# Fitting an antibody to the helical face of 4a-hydroxytetrahydrobiopterin dehydratase

The antibody Fv studied here covers a mostly helical surface of a bacterial 4a-hydroxytetrahydrobiopterin dehydratase, where exposed leucines lie among charged and polar side chains. All structures and binding changes are a model's predictions, and none is an experimental observation.

Target: MKDEKWIERKYMFSDYLKGVEFVSEAAKLSEDHNHHPFILIQYKAVIITLSSWNAKGLTKLDFDLAKQFDELFLLNEKAIIRK

Starting Fv: VH: QVQLQQSDAELVKPGASVKISCKASGYPYNVYFMHWVKQKPEQGLEWIGYIKSFSGKAKYNEKFKGKATLTADKSSSTAYMQLNSLTSEDSAVYFCKMLTLGYWGQGTTLTVSS VL: DIVMTQSQKFMSTSLGNRVSVTCKASQNIDDYLAWFQQKPGQSPKTLIYSASTRYSGVPDRFTGSGSGTDFTLTINNVQSEDLAEYFCQQIYSFPFTFGGGTKLEIK

This is the structural model for those sequences.
Amino acid sequence: MKDEKWIERKYMFSDYLKGVEFVSEAAKLSEDHNHHPFILIQYKAVIITLSSWNAKGLTKLDFDLAKQFDELFLLNEKAIIRK
Amino acid sequence: QVQLQQSDAELVKPGASVKISCKASGYPYNVYFMHWVKQKPEQGLEWIGYIKSFSGKAKYNEKFKGKATLTADKSSSTAYMQLNSLTSEDSAVYFCKMLTLGYWGQGTTLTVSS
Amino acid sequence: DIVMTQSQKFMSTSLGNRVSVTCKASQNIDDYLAWFQQKPGQSPKTLIYSASTRYSGVPDRFTGSGSGTDFTLTINNVQSEDLAEYFCQQIYSFPFTFGGGTKLEIK
């Protein structure tokens, strides 16, 4: 399935509800960009898959949106854990 | 052509406050996060904190709590940093940046002198 | 706070050479490390994300490697425009600290 046409990110959370909150914020980012990933919640894991189906696979928007999902995770879950 | 345009250099007296602005242009989406960085001449960089522009929620490096206040105006794509009770130690170049997207403002030089 | 150490403050090289700038974290930061280039009188320019991923527009002669605590920015075929100071930054935990910088000079 995944090849040069898709980006996949897996985010691990300290608890289930943190993952749900992350999905809620990720959805707002996706809506704002009019670009919607496949999002899967597996308990404390959230898996985001990005592609641009109207193009021939991955675009700059896919990579930029993935970076912003990474930032969202870093600012809410990863970086806060140390405090 | 994304640009983070910061306000002009400031020359101020000790004890004053300043408010530095950072406006995003050429970015077709809402700006969710803005980070701020301090650089003193011939020294390294220090991360000050960030603001989530939509919620107004900010997080600070403990070193800058009470010194810096981060705010944002979502409608104008502008973030702000206010620095209070200025001393000569606050003289530096201050940058805004979009952390993971990698865009940097041009910097705002602050000079605090008596 | 996580201390980021760039042990080499200055480096000199010749055009066309390969140089490596090192960055060491005081604790594991996985791959949450970025590299920046700052030319004299300019704002920093982001080169590398997640230890090894180049930003768009960054020449492929810049490569990042490492994970955990030891990271390297390698510049192949050094060009005159590579005269700059290079910084690392960890984005693993607050506060997001920077290395002290490495100034690259071209002979």
């Amino acid at each position: 399935m995944k090849d040069e046409k898709w980006i996949e990110r897996k985010y691990m959370f300290s608890d289930y509800l943190k993952g749900v909150e992350f999905v809620s914020e990720a959805a707002k980012l996706s809506e704002d960009h009019n670009h919607h990933p496949f999002i899967l919640i597996q308990y404390k894991a959230v898996i985001i898959t990005l592609s641009s189906w109207n193009a021939k696979g991955l675009t700059k928007l896919d990579f930029d949106l993935a970076k912003q999902f990474d930032e969202l995770f870093l600012l809410n879950e990863k970086a806060i854990i140390r405090k | 052509q994304v640009q983070l345009q910061q306000s002009d250099a400031e020359l101020v007296k000790p004890g004053a406050s300043v408010k530095i602005s950072c406006k995003a242009s050429g970015y077709p989406y809402n700006v969710y996060f803005m980070h701020w960085v301090k650089q003193k001449p011939e020294q390294g960089l220090e991360w000050i904190g960030y603001i989530k522009s939509f919620s107004g929620k900010a997080k600070y490096n403990e070193k800058f709590k009470g010194k810096a206040t981060l705010t944002a105006d979502k409608s104008s794509s502008t973030a702000y940093m206010q620095l209070n009770s200025l001393t000569s130690e606050d003289s530096a170049v201050y940058f805004c940046k979009m952390l993971t997207l990698g865009y940097w403002g041009q910097g705002t030089t602050l000079t605090v002198s008596s | 706070d996580i201390v980021m150490t760039q042990s080499q403050k200055f480096m000199s090289t010749s055009l066309g050479n390969r140089v490596s700038v090192t960055c060491k974290a005081s604790q594991n930061i996985d791959d949450y490390l970025a590299w920046f280039q700052q030319k004299p009188g300019q704002s920093p320019k982001t080169l590398i994300y997640s230890a090894s991923t180049r930003y768009s527009g960054v020449p492929d002669r810049f490569t990042g490697s490492g994970s955990g605590t030891d990271f390297t920015l390698t510049i192949n075929n050094v060009q005159s425009e590579d005269l700059a100071e290079y910084f690392c930054q960890q984005i693993y935990s607050f506060p997001f600290t920077f290395g002290g910088g490495t100034k690259l000079e071209i002979k």

Antibody residues carry H: (heavy chain) or L: (light chain), and target residues have no prefix. Numbering is sequential along each chain. Each design is made from the template, the best design so far, and compared with it.

## The heavy-chain loops around Glu71

What happens when H:K52L is paired with H:T100A? H:Lys52 forms a salt bridge with Glu25 and a hydrogen bond with Asn76, while H:Thr100 hydrogen-bonds to Glu71 and the Lys67 backbone.

The design ranks about level, so the template stays. In a shifted pose, the leucine rests on Leu75, and the alanine touches Lys67 and bonds to it through its own backbone. These contacts may offset the lost polar ones.

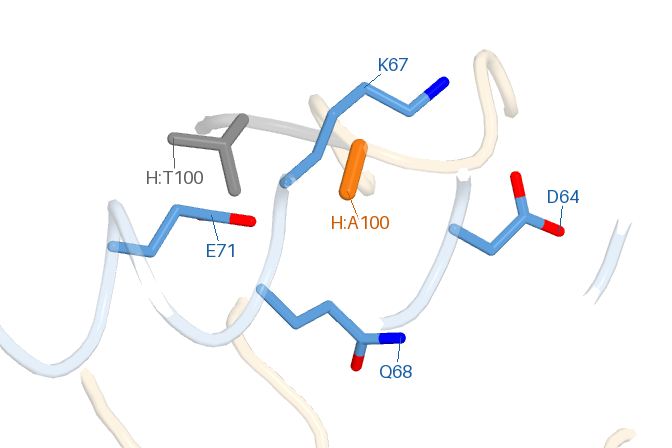
H:T100A near Asp64, Lys67, Gln68 and Glu71, with the old side chain gray, the new one orange and target residues blue. These views use one predicted model apiece and draw its polar contacts as dashes; some don't hold up in repeat predictions, and the text doesn't count them.

How do H:F33H and L:Y92Q fare? H:Phe33 lies against Glu71, Leu72 and Leu75, whereas L:Tyr92 only grazes Lys78, Ala79 and Arg82.

The pair is strongly disfavored by the calculation. No reliable pose emerges, so contacts cannot explain the result.

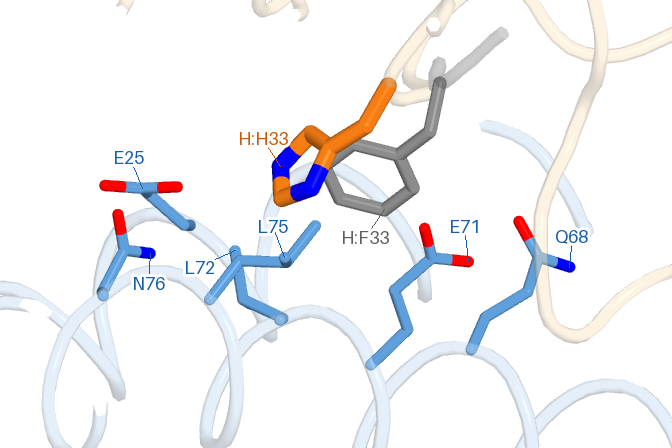
H:F33H with Glu71, Leu72 and Leu75.

What follows from H:N30D with H:T100L? H:Asn30 hydrogen-bonds to Asp32, and H:Thr100 engages Lys67 and Glu71.

This is a much poorer predicted binder. The pose shifts, leucine keeps only a backbone bond to Glu71, and H:Tyr32 leaves Leu29 and Asp32. The new aspartate bonds to Asp32 through its backbone but brings negative charges together, a likely penalty.

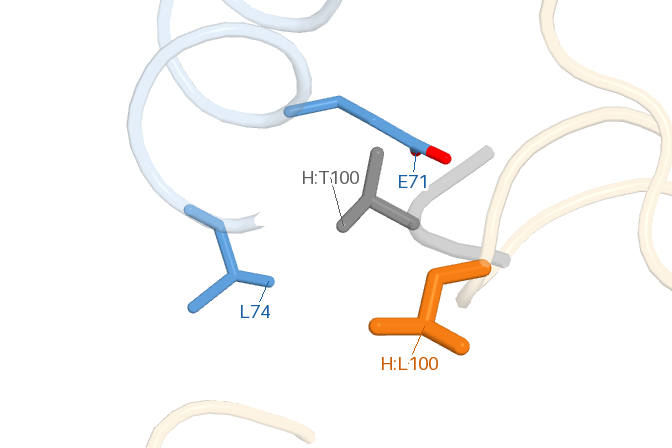
H:T100L beside Glu71 and Leu74, with the old binder overlaid on the new pose.

## Side chains facing Leu74 and Leu75

What is the effect of L:Y32L and L:Y92F? L:Tyr32 leans on Leu74 and Lys78, and L:Tyr92 sits at the fringe of the interface.

Predicted affinity hardly moves, and neither substitution is kept. Leucine still reaches Leu74, while phenylalanine makes no lasting contact. Neither tyrosine hydroxyl appears essential in this template.

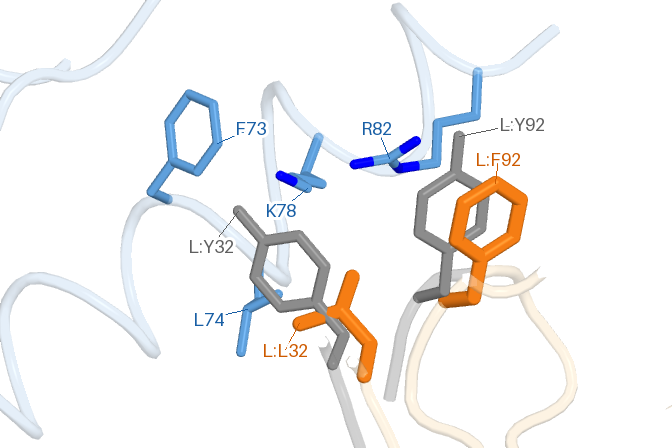
L:Y32L and L:Y92F near Leu74, Lys78 and Arg82.

Where does H:L101P with L:I91F rank? H:Leu101 lies along Asp64 and Gln68, and L:Ile91 meets Leu74.

It ranks far lower. Phenylalanine still meets Leu74, but proline has no steady hold on the target. Lost packing and a constrained CDR-H3 backbone are plausible causes, though the bulkier phenylalanine may contribute.

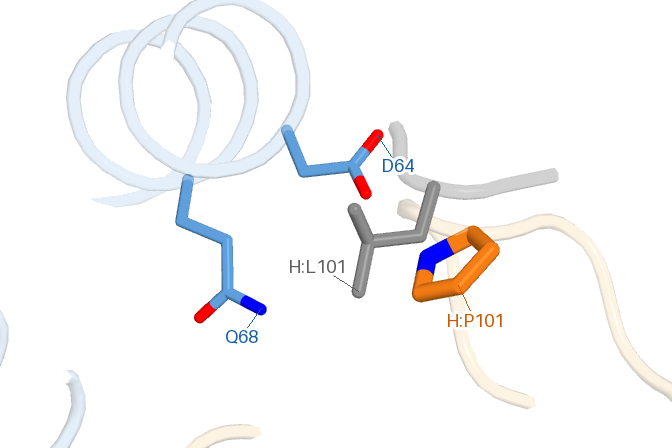
H:L101P with Asp64 and Gln68.

How does the calculation treat H:F33L and L:Y32W? H:Phe33 covers Glu71, Leu72 and Leu75, and L:Tyr32 touches Leu74 and Lys78.

It shows no clear preference, leaving the template in place. Leucine retains Glu71 and Leu75, and tryptophan touches Asp70 and Leu74. Both positions seem to accept a change of size.

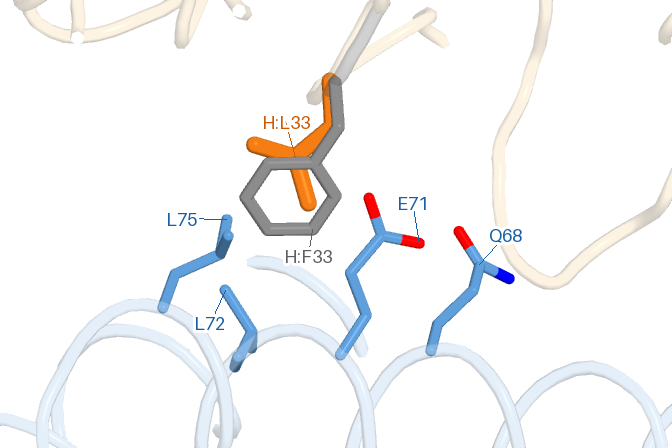
H:F33L among Gln68, Glu71, Leu72 and Leu75.

What comes of H:Y50R with L:Y92N? H:Tyr50 rests on Leu75, while L:Tyr92 has little contact.

The pair is expected to reduce affinity. Arginine still reaches Leu75, but H:His35 no longer does, and asparagine finds no steady partner. A charged side chain may cover the leucine less well than an aromatic ring.

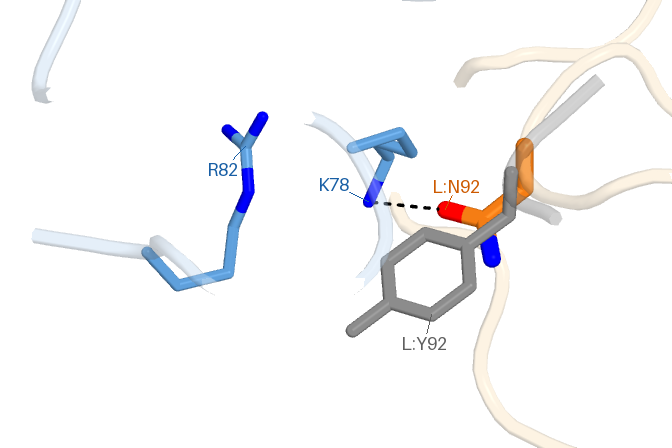
L:Y92N near Lys78 and Arg82.

## CDR-H1 and CDR-H3 between Asp32 and Glu71

What do H:V31S and H:F33T do together? H:Val31 has no stable target contact, and H:Phe33 spans Glu71, Leu72 and Leu75.

The design is a better predicted binder and becomes the template. Serine hydrogen-bonds to Asp32 and, through its backbone, to Gln68, while threonine keeps Glu71 and Leu75. H:Phe54 now meets Leu72 and H:Lys57 forms a salt bridge with Glu21, although H:Asn30 and H:Tyr32 lose contacts. Smaller side chains may let the heavy chain settle differently, but neither substitution can be credited alone.

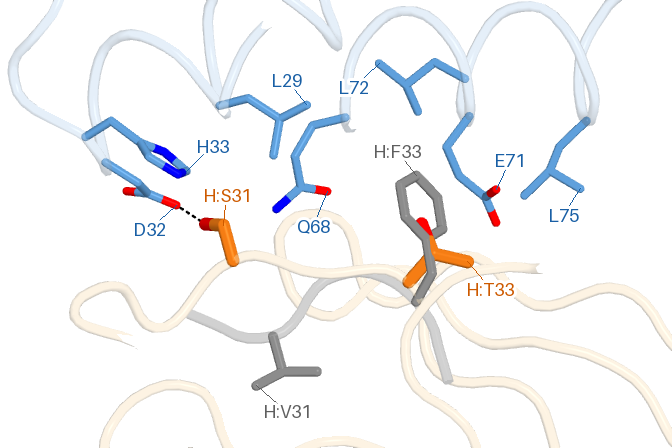
H:V31S and H:F33T with Asp32, Gln68, Glu71 and Leu75.

How does this template respond to H:N30S and H:T100A? H:Asn30 now only brushes Asp32, while H:Thr100 hydrogen-bonds to Glu71 and touches Leu74.

The pair is expected to enhance affinity, and both substitutions join the template. H:Ser30 bonds to Asp32 through side chain and backbone, as H:Ser31 gives up its earlier hydrogen bonds. Alanine nestles against Lys67, Gln68 and Glu71, H:Leu101 regains Asp64 and Gln68, and L:Ile91 regains Leu74. A small residue probably lets CDR-H3 sit closer, though the same alanine gave no net gain alongside H:K52L.

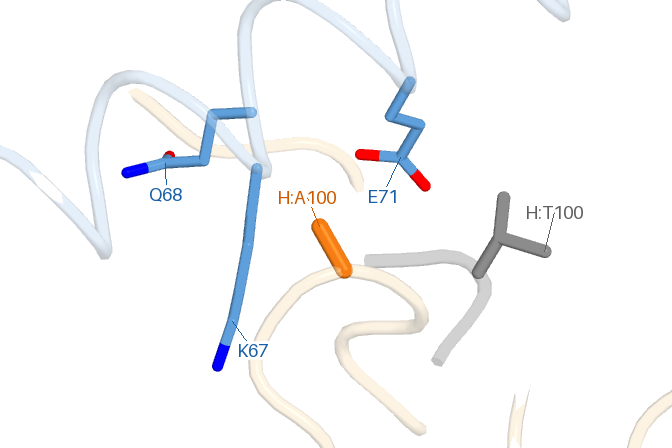
H:T100A with Lys67, Gln68 and Glu71, the old binder overlaid on the new pose.

## The rim of the site and Leu75

What results from H:Y103E and L:Y92L? H:Tyr103 skims Lys60. In the current template, L:Tyr92 lies against Arg82 and bonds to it through its backbone.

The design ranks much lower. Glutamate finds no steady partner, leucine touches Lys78 instead of Arg82, and L:Tyr32 also loses Arg82. Releasing that arginine may be costly, as may the lost contact between H:Leu101 and Gln68.

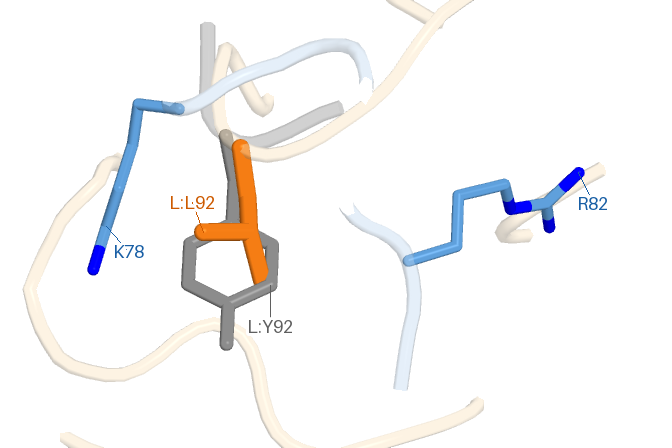
L:Y92L with Lys78 and Arg82.

How does H:Y32R with H:Y50N compare? H:Tyr32 is now at the edge of Leu29's reach, and H:Tyr50 sits on Leu75.

The calculation heavily disfavors it. Arginine makes no lasting contact, and both H:Ser31 and H:Phe54 come away from Leu29. Asparagine still touches Leu75, but a small polar amide is probably poor cover for a hydrophobic surface.

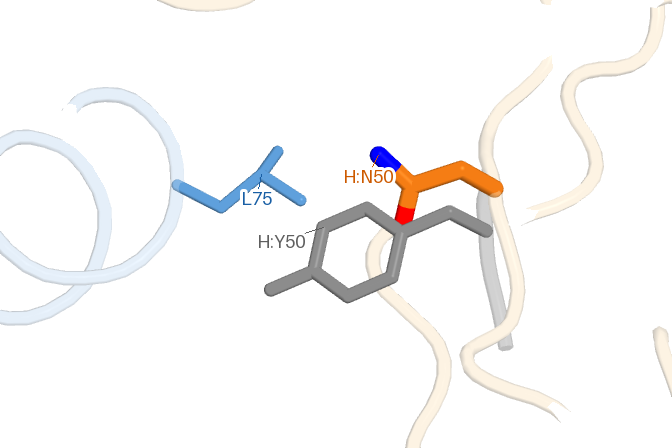
H:Y50N beside Leu75.

## CDR-H3 and its partners along the helix

What is predicted for H:S30N and H:A100V? H:Ser30 hydrogen-bonds to Asp32, and H:Ala100 fits against Lys67, Gln68 and Glu71.

This is a poorer predicted binder. Asparagine keeps only the backbone bond to Asp32, valine contacts Glu71 alone, and H:Leu101 loses Asp64 and Gln68. CDR-H1 gains other contacts, apparently not enough to compensate. The branched valine may push CDR-H3 out of position.

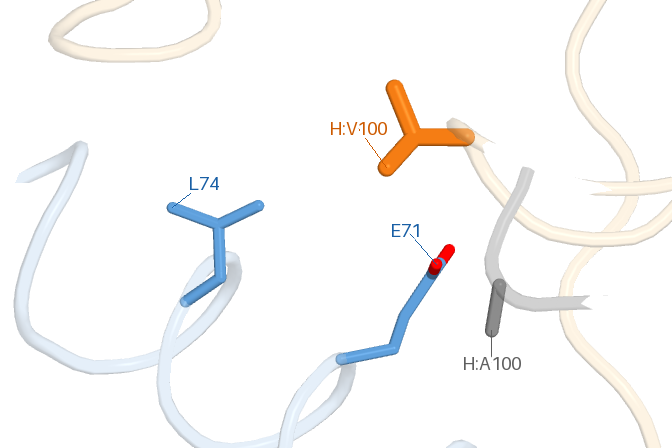
H:A100V near Glu71 and Leu74, with the old binder overlaid on the new pose.

What about H:A100S with L:I91F? H:Ala100 touches Lys67, Gln68 and Glu71, and L:Ile91 sits against Leu74.

The pair is expected to reduce affinity sharply. Serine hydrogen-bonds to Glu71 but lacks alanine's packing, phenylalanine only grazes Leu74 and Lys78, and L:Tyr92 loses its bond to Arg82. The ring may fit poorly here, and an added hydrogen bond does not guarantee a better ranking.

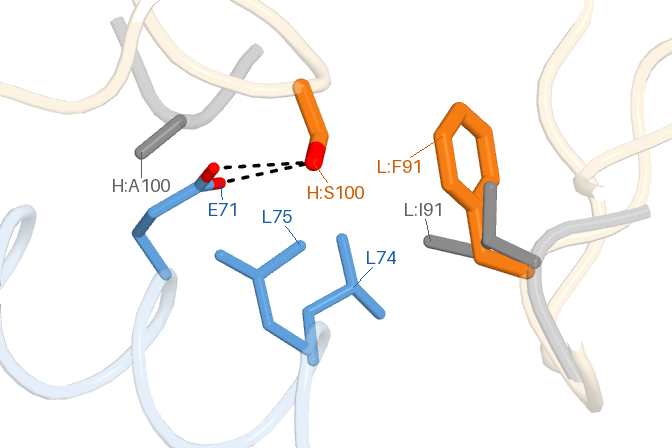
H:A100S and L:I91F with Glu71, Leu74 and Leu75, the old binder overlaid on the new pose.

## CDR-L3 and the patch around Ala79

Where do H:Y27L and L:F94K leave the design? H:Tyr27 lightly touches His33 and Gln68, while L:Phe94 covers Leu75, Ala79 and Ile80.

It ranks far below the template. Leucine only brushes Asp64, and lysine retains just Ala79. Contacts with Arg82 and a hydrogen bond from H:Ser30 to Asp32 also go. Putting a charge on this nonpolar patch is a likely cost.

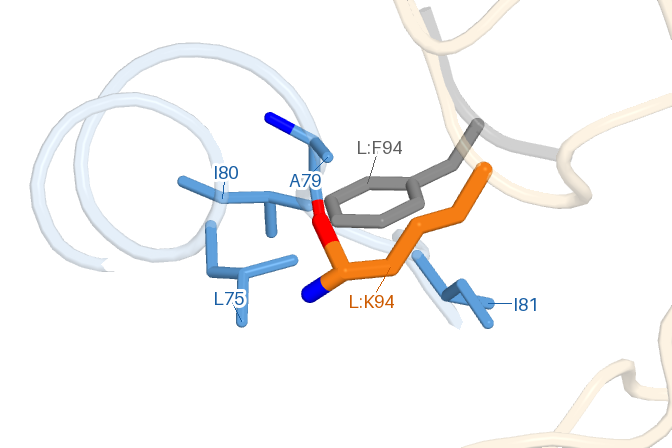
L:F94K with Leu75, Ala79 and Ile80.

How are H:Y50D and L:F94W received? H:Tyr50 and L:Phe94 both touch Leu75, with the phenylalanine extending to Ala79 and Ile80.

The result is a far poorer predicted binder with no dependable pose. A carboxylate beside Leu75 or an oversized ring could be responsible, but there are no contacts to settle the matter.

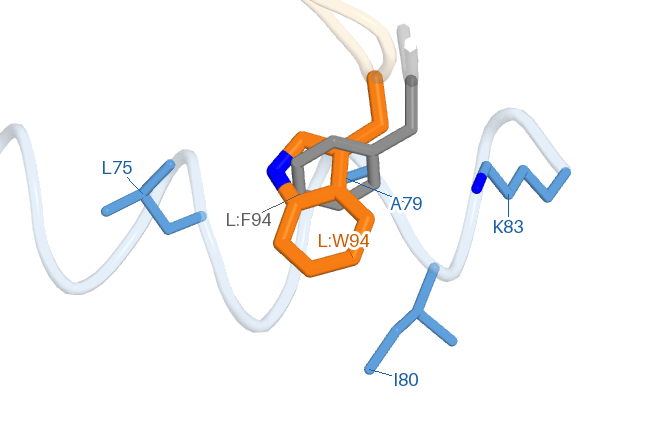
L:F94W near Leu75, Ala79, Ile80 and Lys83.

What happens with L:I91F and L:F94L? L:Ile91 contacts Leu74, and L:Phe94 lies over Leu75, Ala79 and Ile80.

The calculation strongly disfavors the pair, and the pose is too uncertain to interpret. Both positions remain hydrophobic, which suggests that shape matters too.

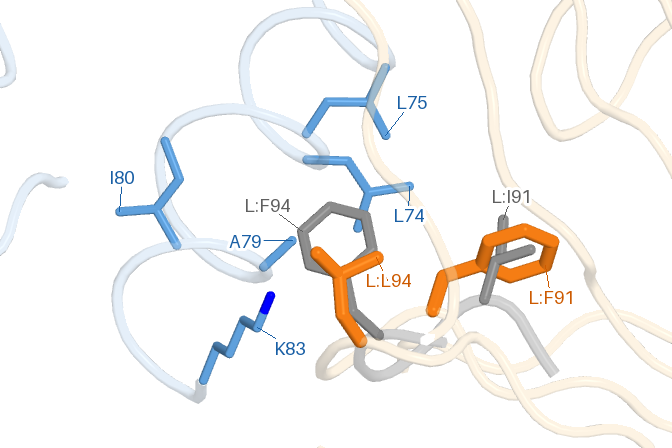
L:I91F and L:F94L with Leu74, Leu75, Ala79 and Ile80.

## The whole interface

The best design carries H:N30S, H:V31S, H:F33T and H:T100A. It ranks far above the starting Fv, and its interface is predicted with confidence.

Final Fv: VH: QVQLQQSDAELVKPGASVKISCKASGYPYSSYTMHWVKQKPEQGLEWIGYIKSFSGKAKYNEKFKGKATLTADKSSSTAYMQLNSLTSEDSAVYFCKMLALGYWGQGTTLTVSS VL: DIVMTQSQKFMSTSLGNRVSVTCKASQNIDDYLAWFQQKPGQSPKTLIYSASTRYSGVPDRFTGSGSGTDFTLTINNVQSEDLAEYFCQQIYSFPFTFGGGTKLEIK

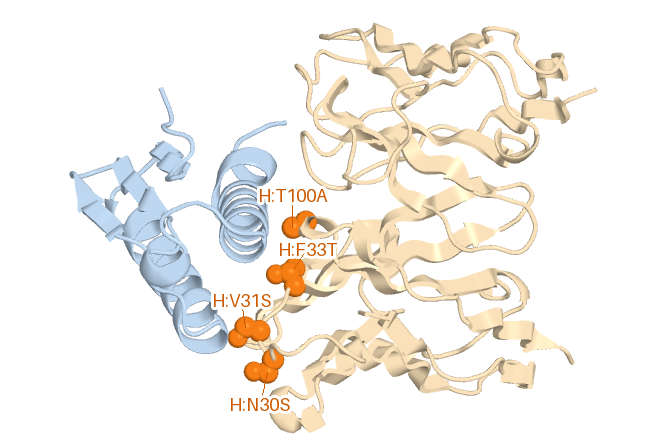
The final complex, with the target pale blue, the binder pale orange and side chains that differ from the start as orange spheres.

The predictions favor small heavy-chain residues where the loops approach the helices: serines at H:30 and H:31 against Asp32, threonine at H:33 against Glu71, and alanine at H:100 against Lys67, Gln68 and Glu71. These arrived in pairs, so their individual contributions are uncertain. H:Leu101 continues the packing over Asp64 and Gln68.

Over Leu74, Leu75, Ala79 and Ile80, they favor keeping the nonpolar cover of H:Tyr50, L:Ile91, L:Phe94 and L:Phe96. H:Phe54 covers Leu29, and L:Tyr32 and L:Tyr92 flank Arg82. Polar partners complete the modelled interface: H:His35 with Glu71, H:Lys52 with Glu25 and Asn76, and H:Lys57 with Glu21.

Although each was tried only alongside another substitution, the predictions advise against an acid at H:30 next to Asp32, valine, leucine or serine at H:100, proline at H:101, phenylalanine at L:91, charged or small polar residues at H:50, and replacing L:Phe94 with lysine, tryptophan or leucine.